Student: The target is galactose-1-phosphate uridylyltransferase from Actinomycetota: MTRPNPSTPTAADEFGGGDTRVDPYLGTVVHVVGTRQARPNLPSSGCPFCPGGLEAPDPYDVRWFTNRWPAMHPDRCEVVLYTSEHDATFASLGVAGARKVIDLWTERFAALGARDDVDHVLVFENRGPEVGATIAHPHGQIYAYDHVPERPARLLAAGWRPEVDPGERCVVQHGGWRAWVPMASTFPVALTLAPLERVPDLTALDEQGRTDLANLLVDVLARLDRLYDTELPYMMWLNQRPTDGGDWPDAWLHVEIVSPWRSAGTSRFIAAAEVACDEFFNPVIPEVVAERLRELG

The starting minibinder is: DGLEIIEKLVKYAKDKDYKKFLEYLHENARVQWRPIEKGVYLGIVQKYYEKDGRDRLARLYFTWDEEEKEVLNYVASYIRLSRRR

A model of the two together, with the target as the first chain:
């Protein structure tokens, strides 16, 4: 046992952050993050993301910074502020504002992915307390993994590509990008967004491709907020090429968006049978959701 | 040892030596199989190993085409674990 250096321990080191375990039977990877239990609550009147706030001391249009209470070390968890406007939504940014967010996502993907110790960069958002958002101000997060996690790895190994013809599950198309409801959705509301021609990640999109994605995101997220005439809680993430230095000729950039609401204000909760058996009961027919979302354009 | 097994499987898949891939797989690994479509299976293999005083997990995800006897795609993932196990 080496003697610790008593003059330099960080709070994360002292409280044991970064503990990764695997269930020896199921293979489930669990990141145990004890320091997040000690994370202080923020005052309701002091938004840290508003201009002048703790995390945003100066005015900004879009901003990124390293999370103070990261789930993974070192420097693997970033926060992305979409706008200085506390009460905005992603959709209310408009295409120009969404472009600024996409451009920042692309910059951070490239910077994090260039690290020798990063094999996967997850760009994501949780909107709403029902899906774990602790701060209401519009924002997303970026996690930089030192390996390719199971779900991305399985999609890549399976050769994921957009459905050739989603038929009645198609919602909308903007230029070279399409949105549709996946056939085997595990959530009552689900969308997949993908370019019609393969690109591996955000850095491979040209200017028009980024603008098409911006148009599609603004459009579909606005439709989600019309579904029950209120801000819909959602989880959204991007599936991108691994950053391990490999070629990945079949990696296909796509966005997934899901919501637990099966009706206005009523969440579908994961029940014992689904946890026990790893099979899902979706109470909503994908084709019906797609038809409804088409009507909300 | 565990790492060497995963790395050899990766090498056989990369070199498209699918006969050696399958033979080596059957001899050295327990595979979790899941069907994707008719005649195509996702295989998952993992091995624990130790490096630099830390427990690690090497995991290989691959798709196997039973009709063509080929690995269609593969992903290797190397996970650093806590010293709890």

Tutor: All the structures and binding effects here come from computation, not from measurement.

Student: What does I36L do to the binder?

Tutor: It is predicted to improve binding, so it becomes the incumbent. Position 36, on the binder's first strand, rests against the target's helical A158 with either side chain. Leucine branches farther from the backbone and may fit that small nonpolar surface better, though the unchanged contact doesn't explain the gain.

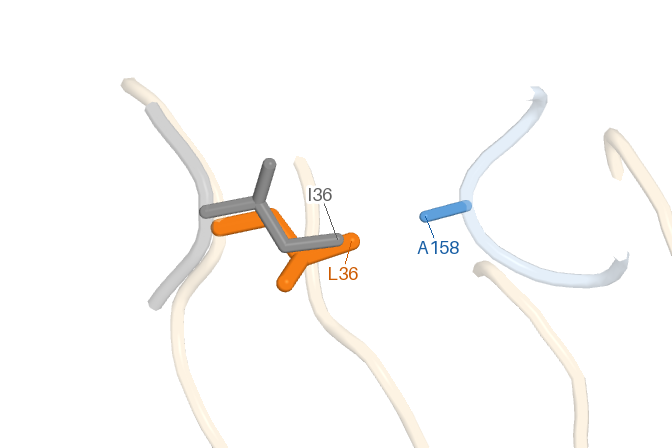
I36L beside the target's A158, with the old side chain gray, the new one orange and target residues blue. Throughout, dashed lines are the polar contacts of just the one model drawn; a bond that most other predictions lack is treated as absent in the text.

Student: What about N73M+R80H?

Tutor: The pair is predicted to be strongly deleterious, leaving no reliable model of the complex. Both positions lie on the binder's fourth strand. N73 hydrogen-bonds to the backbone of the target's A157, while R80 forms a salt bridge with the target's D146 and lies near its P9 and positively charged R76. Methionine cannot donate that hydrogen bond, and histidine is shorter than arginine and mostly uncharged. Either loss could matter.

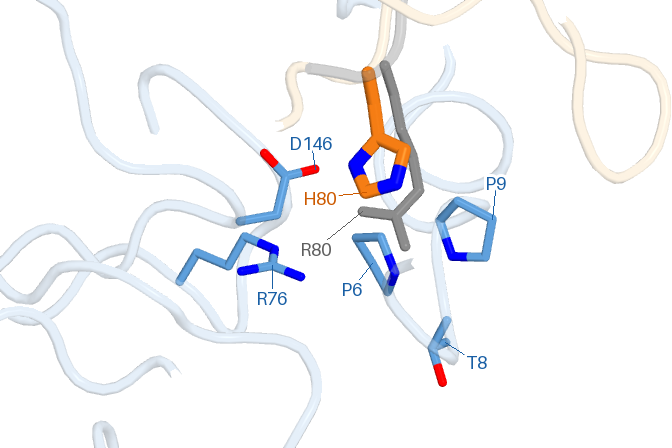
R80H with the target's P9, R76 and D146.

Student: How does D52L+Y78F fare?

Tutor: It is predicted to impair binding severely, and no dependable pose emerges. The binder's D52 is in a loop without lasting target contact, and its fourth-strand Y78 only grazes the target's D146 and H147. Such sparse contacts don't explain the result. Removing these polar groups might disturb the binder's own structure.

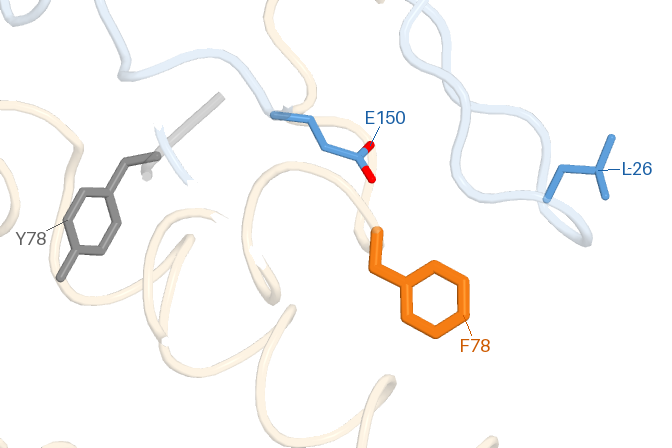
Y78F laid onto the earlier design's pose, near the target's L26 and E150.

Student: And Y61F?

Tutor: That is predicted to be neutral, and the incumbent stays. On the binder's third strand, either ring lies against the target's helical E150, A153 and R154, suggesting that the hydroxyl is dispensable. The binder's R59 also loses its hydrogen bond to the backbone of the target's G27, at no evident net cost.

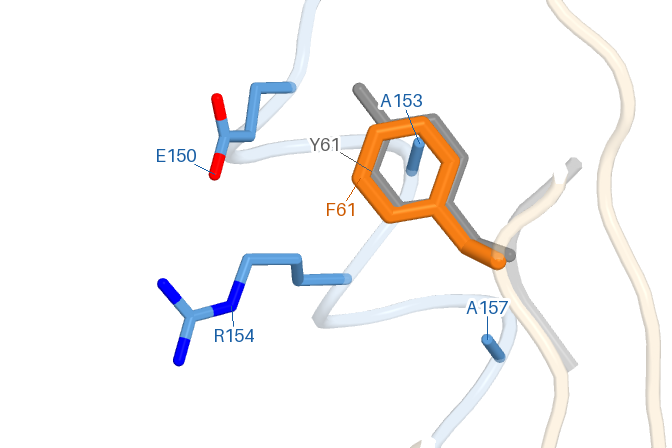
Y61F against the target's E150, A153 and R154.

Student: What happens with L36R+A76P?

Tutor: This variant is predicted to be highly deleterious, with no trustworthy bound structure. Arginine puts a charge where the binder's L36 meets the target's nonpolar A158. The binder's A76 has no steady target contact, but proline removes a backbone hydrogen-bond donor and could distort the fourth strand, which runs along the target. The two effects can't be separated.

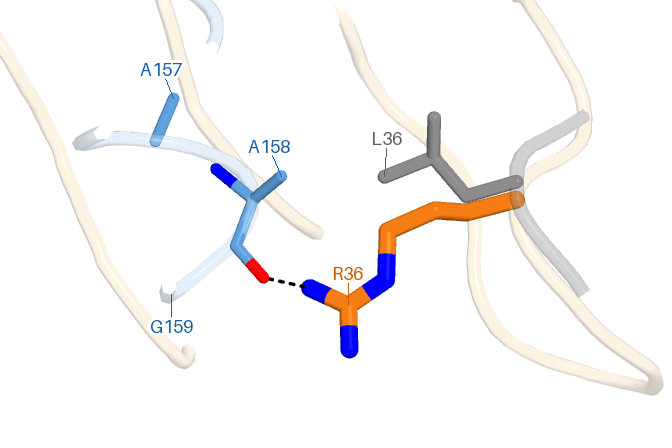
L36R near the target's A157, A158 and G159.

Student: What does L42K do?

Tutor: It is predicted to impair binding sharply, and the placement of the binder becomes uncertain. L42, on the binder's second strand, leans on the target's R154. An arginine offers a greasy stem as well as a charged tip, so leucine can sit comfortably against it, whereas lysine probably brings two positive charges together.

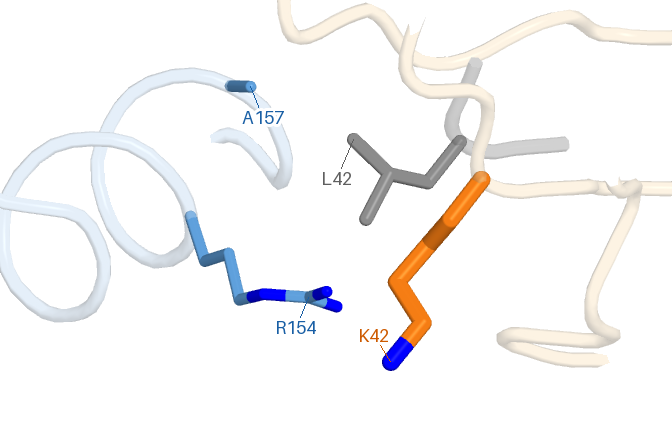
L42K beside the target's R154 and A157.

Student: And R54H?

Tutor: It is predicted to be very deleterious, yielding no credible pose. The binder's third-strand R54 only brushes the target's loop residues T10 and G18, too little to explain such a drop. Arginine's reach and charge may suit this region, which includes the target's acidic D13, E14 and D19.

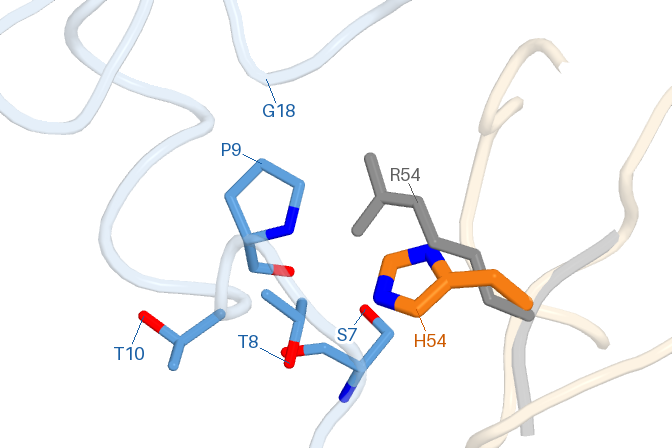
R54H laid onto the earlier design's pose, near the target's T10 and G18.

Student: How about L81K?

Tutor: It is predicted to impair binding, though less drastically. L81, in the binder's tail loop, nestles against the target's T20. Lysine touches the target's V22 instead, and the binder's I79 picks up the target's V29. The new contacts apparently don't make up for placing a charge along this rather nonpolar stretch of strand.

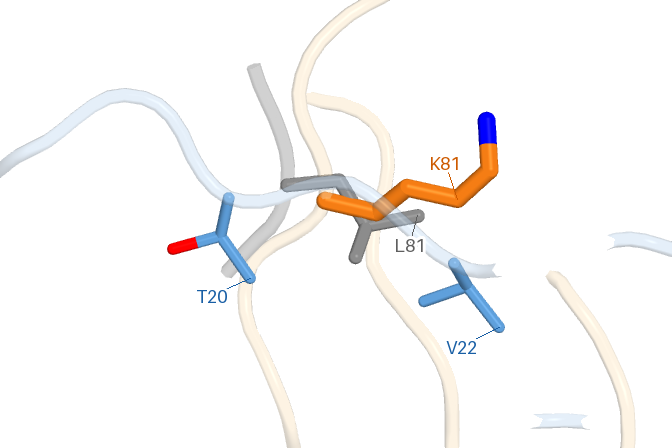
L81K with the target's T20 and V22.

Student: What comes of Y61H?

Tutor: That mutation is predicted to be deleterious. Histidine keeps tyrosine's contacts with the target's E150, A153 and R154, and even adds a hydrogen bond to E150. Since phenylalanine is tolerated, the likely need is a larger, more hydrophobic ring. An added hydrogen bond can be worth little when both partners must give up water to form it.

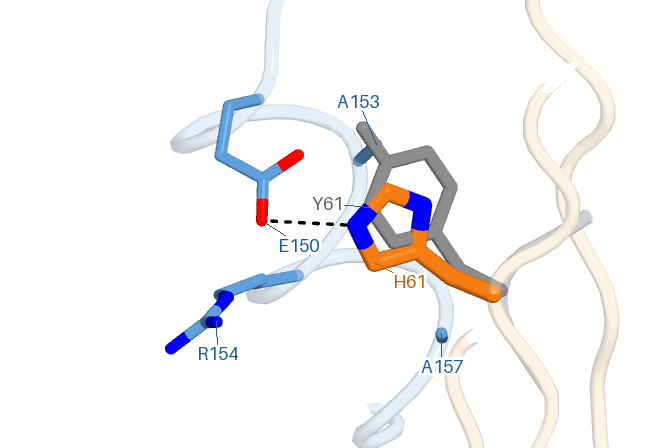
Y61H against the target's E150, A153 and R154.

Student: And F62W?

Tutor: It is predicted to impair binding greatly, with no well-defined complex. The binder's third-strand F62 hardly reaches the target's A157, so lost contact is an unlikely cause. The bulkier tryptophan may crowd the binder's own fold or the nearby target surface.

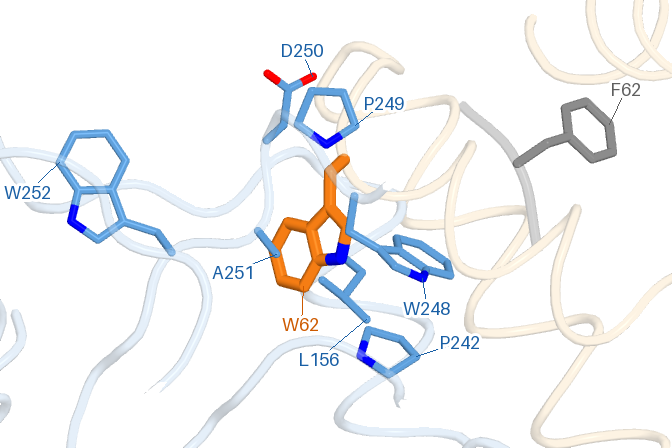
F62W laid onto the earlier design's pose, near the target's L156, W248 and D250.

Student: What about R56Q+V75Y?

Tutor: Together they are predicted to be severely deleterious, and the binder finds no convincing position. Its third-strand R56 has no consistent target partner, but its fourth-strand V75 fills a hydrophobic patch formed by the target's V148, A153, L156, A157 and W248. Tyrosine is plausibly too large there, although neither mutation is tested alone.

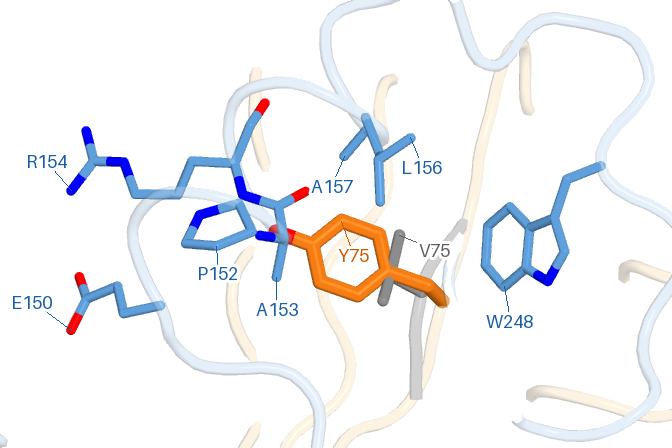
V75Y laid onto the earlier design's pose, among the target's A153, L156, A157 and W248.

Student: How does R80E do?

Tutor: It is predicted to impair binding heavily, again without a reliable pose. Glutamate could relieve repulsion from the target's R76, but it replaces the salt bridge to the target's D146 with like charges. Together with the variant containing R80H, this suggests that the position wants a long, positive side chain.

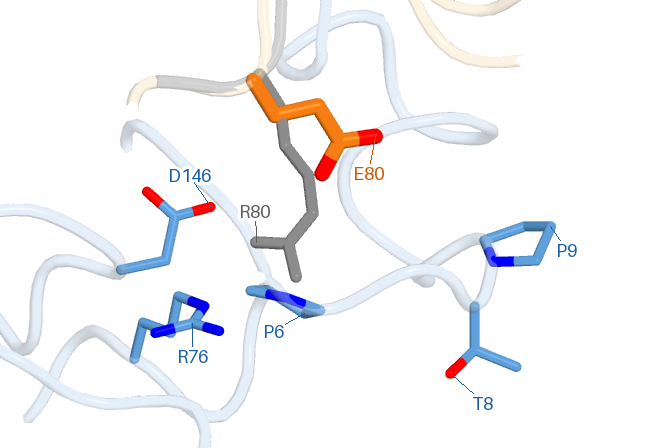
R80E with the target's P9, R76 and D146.

Student: And I79T+R83Q?

Tutor: The combination is predicted to be strongly deleterious, and its bound arrangement is unresolved. The binder's fourth-strand I79 sits against the target's H147, and threonine offers less hydrophobic surface. In the binder's tail, R83 skims the target's N5, P6 and T10, and glutamine removes its charge. Either change could be responsible.

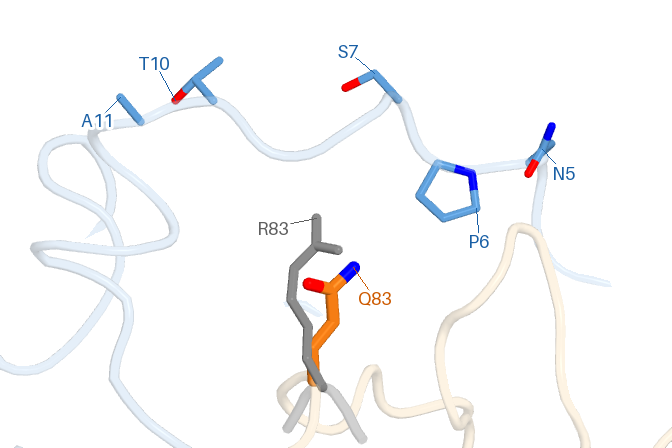
R83Q near the target's N5, P6 and T10.

Student: What does R59E do?

Tutor: It is predicted to be neutral, so the incumbent remains. The binder's third-strand R59 makes a salt bridge with the target's E150 and a hydrogen bond to the backbone of its G27. Glutamate keeps no steady contact, and the pose shifts. That shift may compensate, but the contacts don't explain why reversing the charge costs so little.

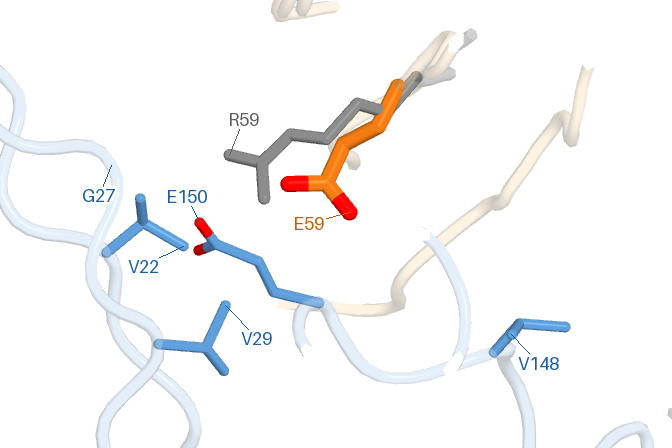
R59E near the target's G27 and E150.

Student: How about T63S?

Tutor: It is predicted to be beneficial and joins I36L in the incumbent. The binder's third-strand T63 both presses against the target's A157 and hydrogen-bonds to its backbone. Serine keeps the bond and gives up the packing. Perhaps losing the methyl group lets the hydroxyl settle more comfortably at the end of the target's helix.

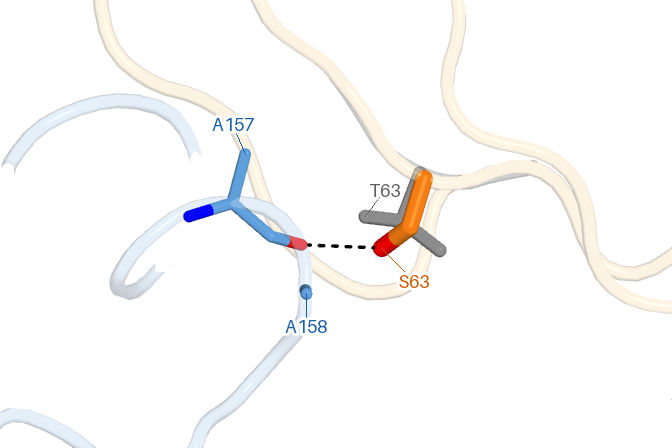
T63S beside the target's A157 and A158.

Student: And R34Q+R85Q?

Tutor: This pair is predicted to improve binding and is kept. The binder's first-strand R34 sits close to the target's like-charged R154, whereas Q34 hydrogen-bonds to it. At the binder's tip, R85 lightly touches the target's R21 and V22, and Q85 makes no lasting contact. The binder's R83 also gains a hydrogen bond to the target's T10. Trading repulsion for a hydrogen bond is an attractive explanation, but both mutations remove positive charge near a target arginine, and neither is isolated.

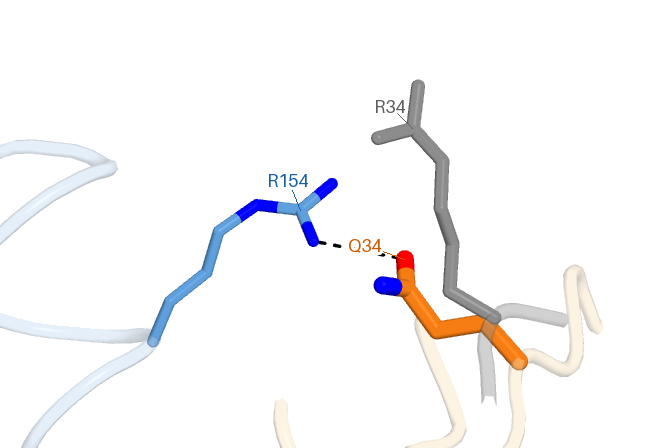
R34Q beside the target's R154.

Student: Which design is best overall?

Tutor: The one carrying R34Q+I36L+T63S+R85Q. It is predicted to bind far better than the start, with a confidently modelled interface: DGLEIIEKLVKYAKDKDYKKFLEYLHENARVQWQPLEKGVYLGIVQKYYEKDGRDRLARLYFSWDEEEKEVLNYVASYIRLSRRQ

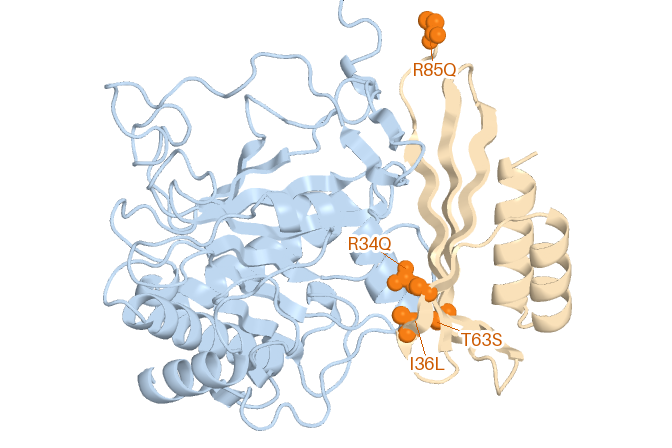
The final complex, with the target pale blue, the binder pale orange and side chains that differ from the start as orange spheres.

Student: So what does this target want from a binder?

Tutor: The predictions favor close, largely nonpolar packing along the target's helix from E150 to A158. On the binder, that means leucine at 36 and 42, tyrosine or phenylalanine at 61, and probably a compact valine at 75. Small or neutral polar groups complete this patch: the binder's S63 and S77 bond to the backbones of the target's A157 and V148, and its Q34 bonds to the target's R154.

Toward the target's N-terminal end, the predictions favor leucine at binder position 81 and arginine at 54 and 80. In the final model, the binder's R54 and R83 form salt bridges with the target's E14, its S82 pairs with the backbone of the target's T20, and its R80 bonds to the backbone of the target's D13 instead of pairing with D146. The binder's R59 appears replaceable despite its salt bridge.

The predictions disfavor positive charge beside the target's R154 and, on the binder, lysine at 81, glutamate at 80, histidine at 54 or 61, and tryptophan at 62. Extra bulk at 75 and proline in the fourth strand also look risky, though that evidence comes only from paired mutations.